The starting design is a nanobody directed at a KH domain-containing protein from Bdellovibrio. It has no confident pose on this target, so none of its contacts can yet be trusted. All structures and binding changes here are computed and scored by a model, not measured in the lab.

Target: MSTKFPVVIKRVLKADSDSLPTEPLTPVRDPQTQDLARKQILEIINFALKKLVSQPEKTEAEIQIGERTTLFVINTIQTDFGRILGSGGKTIGSLRTLVTAMAANQGIRAVVQIANEESYFLNKNHGK

Starting nanobody: EVQLVESGGGLVQAGGSLRLSCVASGITLSDYGVAWYRQPPGNERDWVATIMFDDLFYADSVKGRFTVSRDNAKNTLYLQMNSLEPEDTATYYCWDLENQIWGQGTLVTVSS

Predicted starting complex, target first:
């Protein structure tokens, strides 16, 4: 039951990075600078979500950091899943595209998902 | 047609091993995230393992016993299940995050 949200990455962040990459095409920053970028991207995500959903006070994204992937997890009420997903998944797909581009500019590989998103698709006739 | 098809399920003794496959057709398996879930008889569907790009994630109950992998040339997701226990009995499903589709499932029965 408590494992319904499928992806959890636990990571202890340390300020121990010792070097910057030589001559990247995109500036790659130390871990502290990347953490700031993650927070800025999170703010952008949350702002967009609050314009999409019926109950903004019950909707909030959080960050989970993997070894190579940053996961932005959207927590919301089930009646707002469709608003975030959009027709044919097009709204969430557009958000994922924007977040992927913003994160990549900072050397971060990012994924966006809705907590328990998979449950929305268990019943093909779950049109609400 | 677009679909995910699981295979490799069957009856196995406790302590045994199985390798499940999930073959995608009509789509390419997402780099974003593909996952295994399982639904024990009479219970809700539970997460088992996920691969996102190069990162691997496992539910605590299967860590050290199960390994998820993919073969992009075959458009296939795998689940290697070792040291199987009766509690692993379930229908196993694959899920593709970006394409937002489930497979039809493959039944795994672990007898004591």

Residues are numbered sequentially along each chain, not by an antibody scheme. Every swap is in the nanobody, and each mutant is built on and compared with the template, the best design so far.

Leu97→Lys, in CDR3, is predicted to weaken binding. It trades a hydrophobic side chain for a positive one, but neither version settles on the target, so contacts cannot explain the drop.

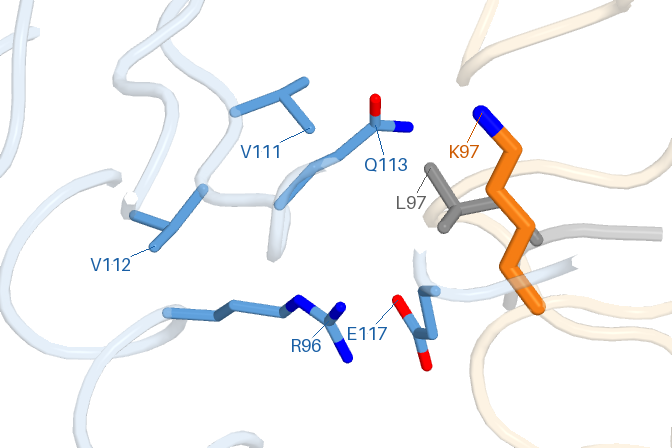
Leu97→Lys near target Arg96, Gln113 and Glu117, with the old side chain gray, the new one orange and target residues blue. These views use one predicted model apiece and draw its polar contacts as dashes; the discussion ignores those that don't recur across predictions.

Thr50→Asn, in CDR2, leaves the score essentially unchanged. One small polar residue replaces another, the placement remains uncertain, and the template keeps Thr50.

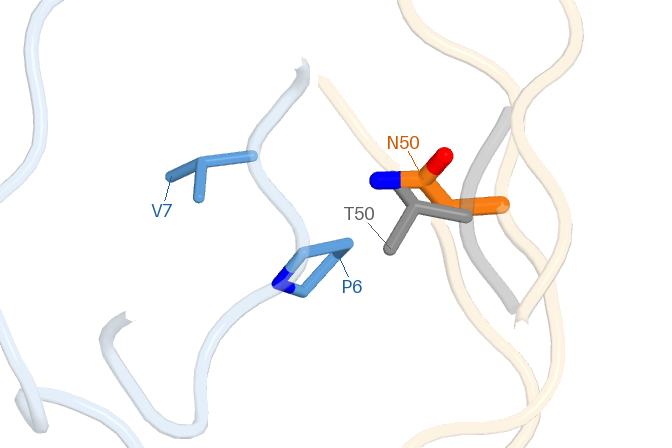
Thr50→Asn with target Pro6 and Val7.

The CDR2 mutant Asp55→Gln is inferior by the score. The side chain grows longer and loses its charge, but with no dependable pose on either side of the swap, the cause is unclear. Asp55 stays.

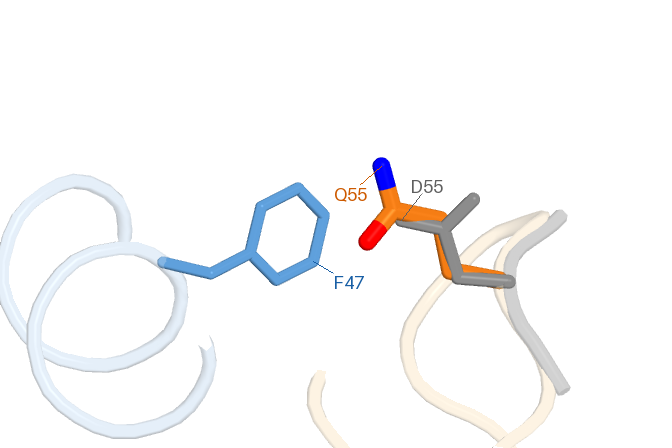
Asp55→Gln with target Phe47, the old binder laid onto the new pose.

Phe53→Tyr, also in CDR2, is predicted to strengthen binding greatly. The nanobody now takes up a defined position, with Tyr53 against Arg109 and Val111 on a target strand. An aromatic ring can rest on valine and along an arginine side chain, and the added hydroxyl may suit this partly polar surface, though no specific hydrogen bond accounts for the gain. This mutant becomes the template.

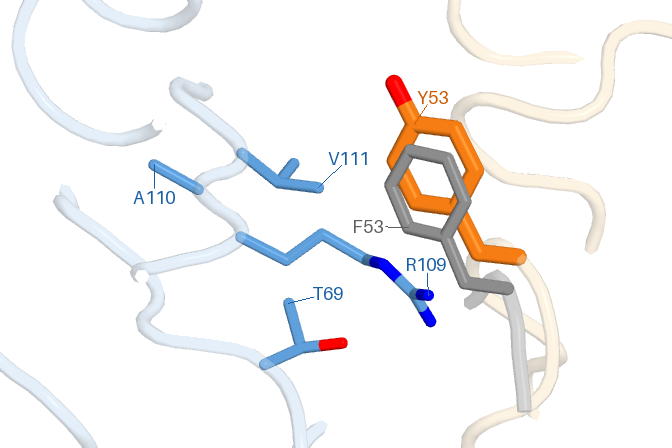
Phe53→Tyr with target Thr69, Arg109, Ala110 and Val111.

Combining Phe57→Leu in CDR2 with Leu97→Gly in CDR3 gives a far inferior score. In the template, Phe57 lies against Val7 and Gly66 in the target's loops, while Leu97 meets the target's Arg96 and Gln113. The mutant has no reliable pose. Both swaps remove nonpolar surface, and glycine also loosens the backbone, so either could be responsible.

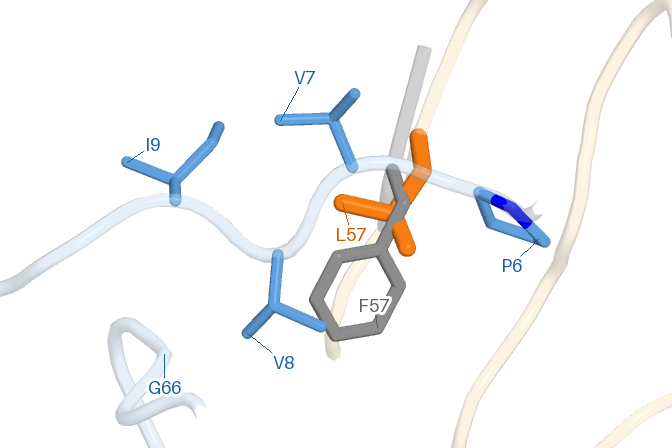
Phe57→Leu with target Pro6, Val7, Ile9 and Gly66.

Val34→Ser in CDR1, together with Phe57→Tyr, is superior by the score. Residue 34 makes no lasting target contact in either form. Tyr57 keeps the contacts with Val7 and Gly66 and adds the target's Pro6, a natural partner for an aromatic ring. Elsewhere, the nanobody's Trp95 gains contact with target Glu117. The benefit could come from this extra packing or from an indirect effect of Ser34, and both swaps enter the template.

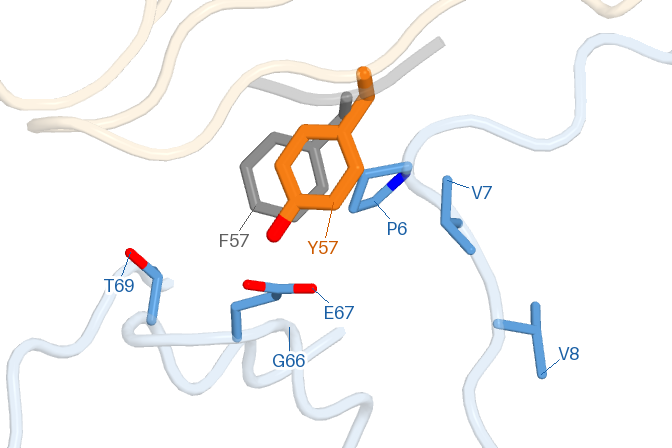
Phe57→Tyr with target Pro6, Val7, Gly66 and Glu67.

Predicted binding is much weaker with Tyr32→Asn in CDR1 plus Leu97→Lys. The template's Tyr32 rests on target Arg96 and Val111 and hydrogen-bonds to the backbone of Val112. Asparagine is probably too short to do both jobs, while lysine brings a positive charge to a position beside Arg96. The pose becomes uncertain, and the two effects cannot be separated.

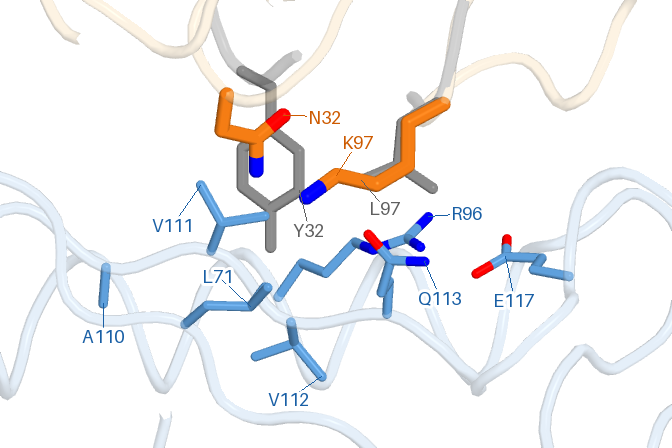
Tyr32→Asn and Leu97→Lys with target Arg96, Val111, Val112 and Gln113, the mutant laid onto the earlier design's pose.

The CDR3 pair Trp95→Phe and Leu97→Lys is also far inferior by the score. Trp95 normally spreads over Glu117, Glu118 and Phe121 on a target helix, and phenylalanine offers a smaller ring. No trustworthy placement remains, but with Lys97 present, this says little about whether Phe95 alone would be tolerated.

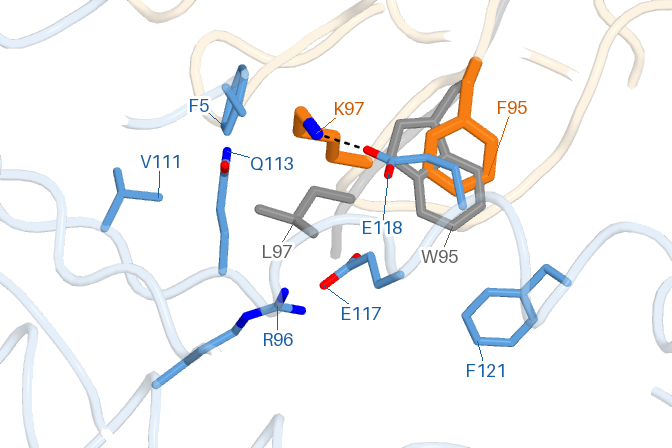
Trp95→Phe and Leu97→Lys with target Arg96, Glu117, Glu118 and Phe121.

Leu97→Lys by itself, on this same template, is predicted to weaken binding sharply. Leucine's packing against Arg96 and Gln113 gives way to an unresolved pose, plausibly because lysine's charge is unwelcome near the arginine. This swap is enough to cause a large loss, so the two preceding mutants cannot establish that Asn32 or Phe95 is harmful.

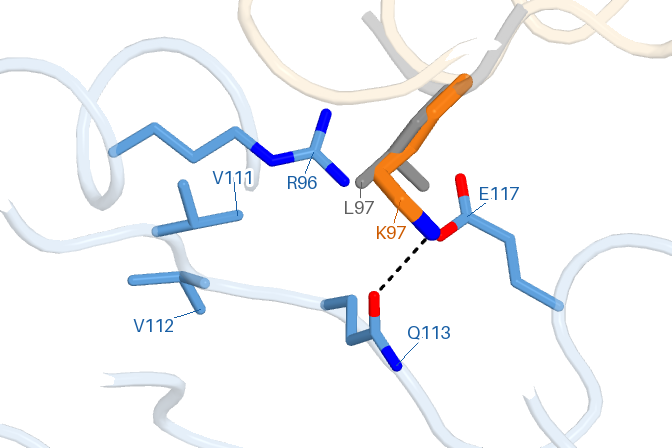
Leu97→Lys with target Arg96, Val111, Gln113 and Glu117.

Tyr32→Trp with Ile101→Tyr in CDR3 scores far below the template, and the model can no longer place the nanobody with confidence. Tryptophan is bulkier than tyrosine and lacks its hydroxyl, which could disturb the fit against Arg96 and Val111 and the bond to Val112. Ile101 has no consistent target contact, but enlarging it might reshape CDR3, so the loss cannot be pinned on Trp32.

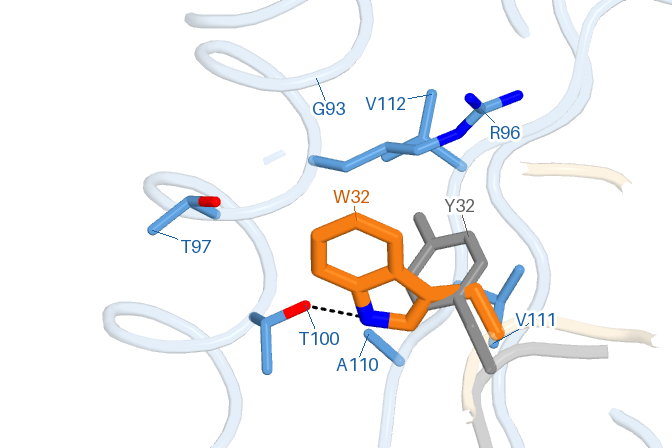
Tyr32→Trp with target Arg96, Thr100, Val111 and Val112.

Two CDR2 swaps, Asp54→Pro and Tyr57→Phe, are together predicted to weaken binding severely. Beforehand, Asp54 forms a salt bridge with target Arg109, and Tyr57 covers Pro6, Val7 and Gly66; afterward, no firm pose is found. Proline removes the charge and constrains the loop. It is the likelier cause, since an earlier template held its pose with Phe57.

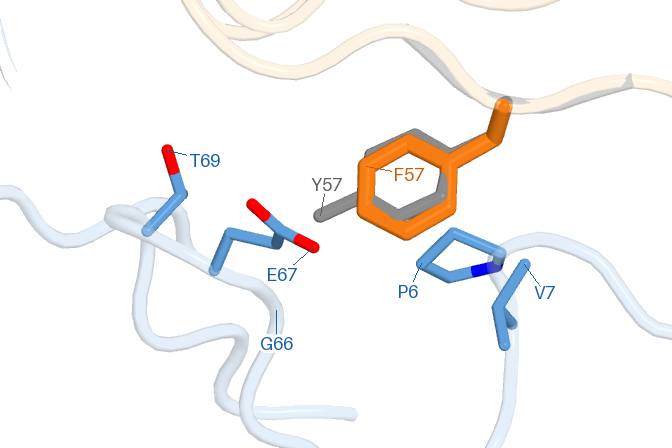
Tyr57→Phe with target Pro6, Val7 and Gly66, the mutant laid onto the earlier design's pose.

Leu97→Asn with Glu98→Gln, both in CDR3, is inferior by the score. Here the pose survives. Asn97 still touches Gln113 but no longer reaches Arg96, and residue 98 only grazes Arg96 in either form. The nanobody's Tyr32 exchanges its hydrogen bond to the Val112 backbone for a backbone hydrogen bond with Gln113, and its Asp55 loses a salt bridge to target Arg68. Reduced packing at 97 may explain the decline, as may removing a negative charge near Arg96.

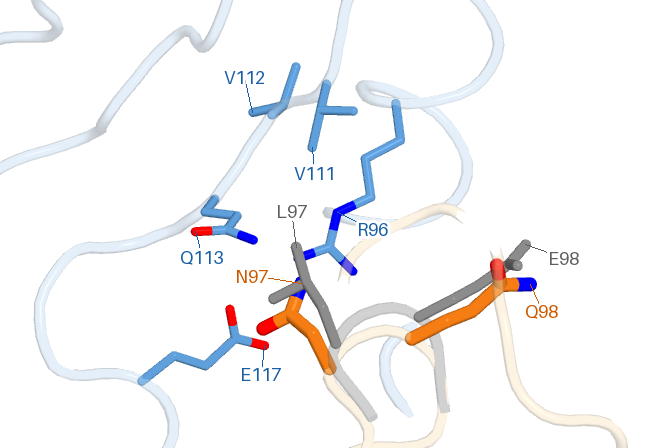
Leu97→Asn and Glu98→Gln with target Arg96, Val112 and Gln113.

For Trp95→Ala, the prediction is much weaker binding. A methyl group replaces the broad ring that covered target Glu117, Glu118 and Phe121, and the nanobody loses its defined position. As a single swap, this is good evidence that Trp95 matters, probably as an anchor on the helix, though it may also support CDR3's shape.

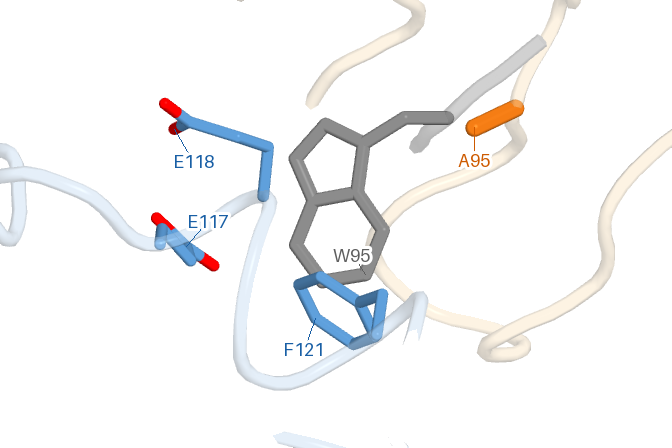
Trp95→Ala with target Glu117, Glu118 and Phe121.

Gly33→Ala in CDR1, paired with Tyr57→Phe, is predicted to strengthen binding. Gly33 has no stable target contact, whereas Ala33 just brushes Val111 and may stiffen its loop. The ring at 57 leaves Pro6, Val7 and Gly66 for the target's Ile9, a good hydrophobic match for phenylalanine. Leu97 gains contact with target Glu117, while Asp55 gives up its salt bridge to Arg68. Neither swap can take sole credit, and both pass into the template.

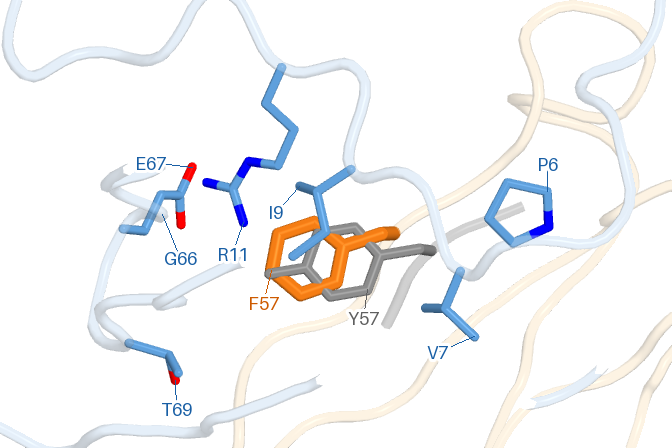
Tyr57→Phe with target Pro6, Val7, Ile9 and Gly66.

On the updated template, Leu97→Lys is far inferior by the score. Leu97 now lies against Arg96, Gln113 and Glu117. Although a lysine could in principle pair with that glutamate, no convincing pose emerges, which suggests that the site favors compact, uncharged packing.

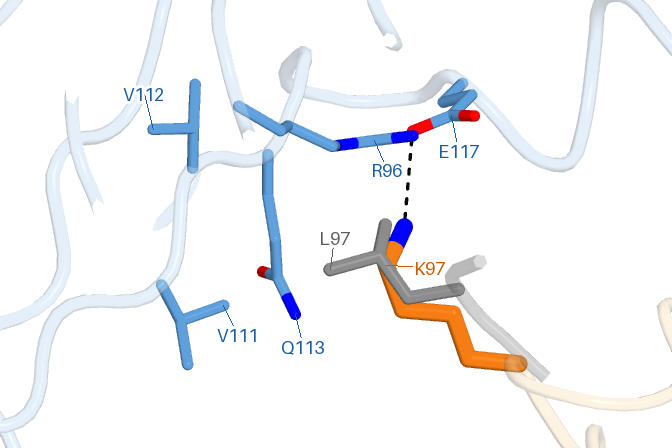
Leu97→Lys with target Arg96, Gln113 and Glu117.

Making Tyr32→Asn and Leu97→Lys together on this template is likewise predicted to weaken binding greatly. The placement turns uncertain, taking with it Tyr32's contacts to Arg96, Val111 and Val112 and Leu97's to Arg96, Gln113 and Glu117. Lys97 alone does comparable damage, so the effect of Asn32 remains unknown.

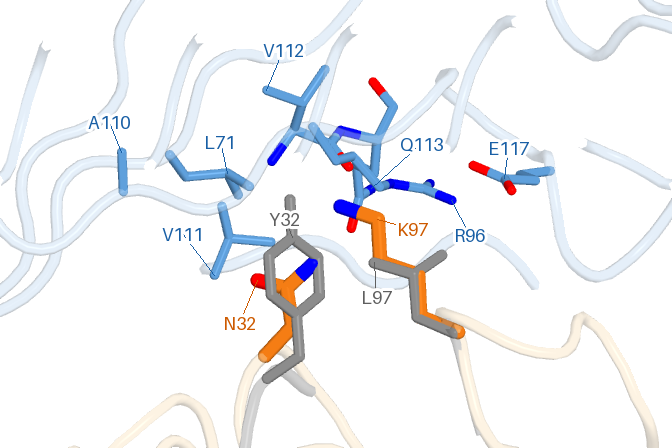
Tyr32→Asn and Leu97→Lys with target Arg96, Val111, Val112 and Glu117, the mutant laid onto the earlier design's pose.

The best design overall carries Gly33→Ala, Val34→Ser and Phe53→Tyr, with position 57 back at its original phenylalanine. It is far superior to the start by the score, and its predicted interface is moderately confident.

Final nanobody: EVQLVESGGGLVQAGGSLRLSCVASGITLSDYASAWYRQPPGNERDWVATIMYDDLFYADSVKGRFTVSRDNAKNTLYLQMNSLEPEDTATYYCWDLENQIWGQGTLVTVSS

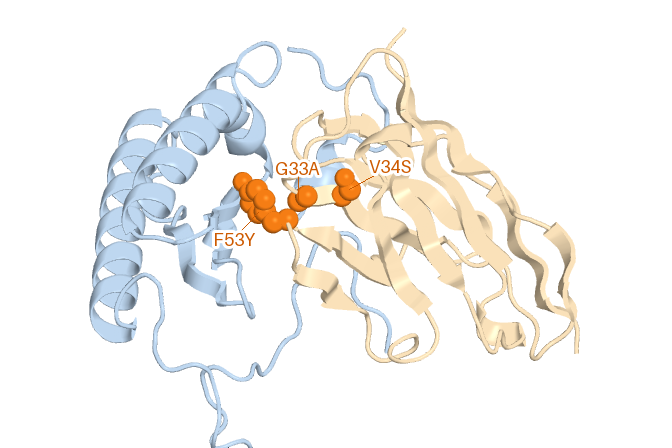
The whole final complex, with the target pale blue, the binder pale orange and side chains that differ from the start as orange spheres.

On this target, the predictions favor aromatic and hydrophobic side chains bordered by polar contacts. Single swaps give the firmest support to three nanobody positions: tyrosine at 53 against target Arg109 and Val111, tryptophan at 95 against Glu118 and Phe121, and leucine at 97 among Arg96, Gln113 and Glu117. Tyr32, with its hydrogen bond to the Val112 backbone, and an aromatic ring at 57 also look worth keeping, though neither is tested alone.

The remaining guidance rests mainly on modelled contacts. In CDR2, Met52 fills a largely nonpolar patch of target Ile9, Thr69, Leu71 and Val111. Acidic Asp54 pairs with Arg68 and Arg109, and Asp55 hydrogen-bonds to the target backbone from Glu67 to Thr69, despite Glu67's like charge. The nanobody's Tyr37, Gln100 and Trp102 add packing and hydrogen bonds along the helix bearing Glu117, Glu118 and Phe121, while its Trp47 pairs backbone to backbone with target Thr3.

The predictions argue most clearly against lysine at 97 and alanine at 95. With less certainty, they also disfavor glutamine at 55, proline at 54, glycine or asparagine at 97, and changing the size of the ring at 32.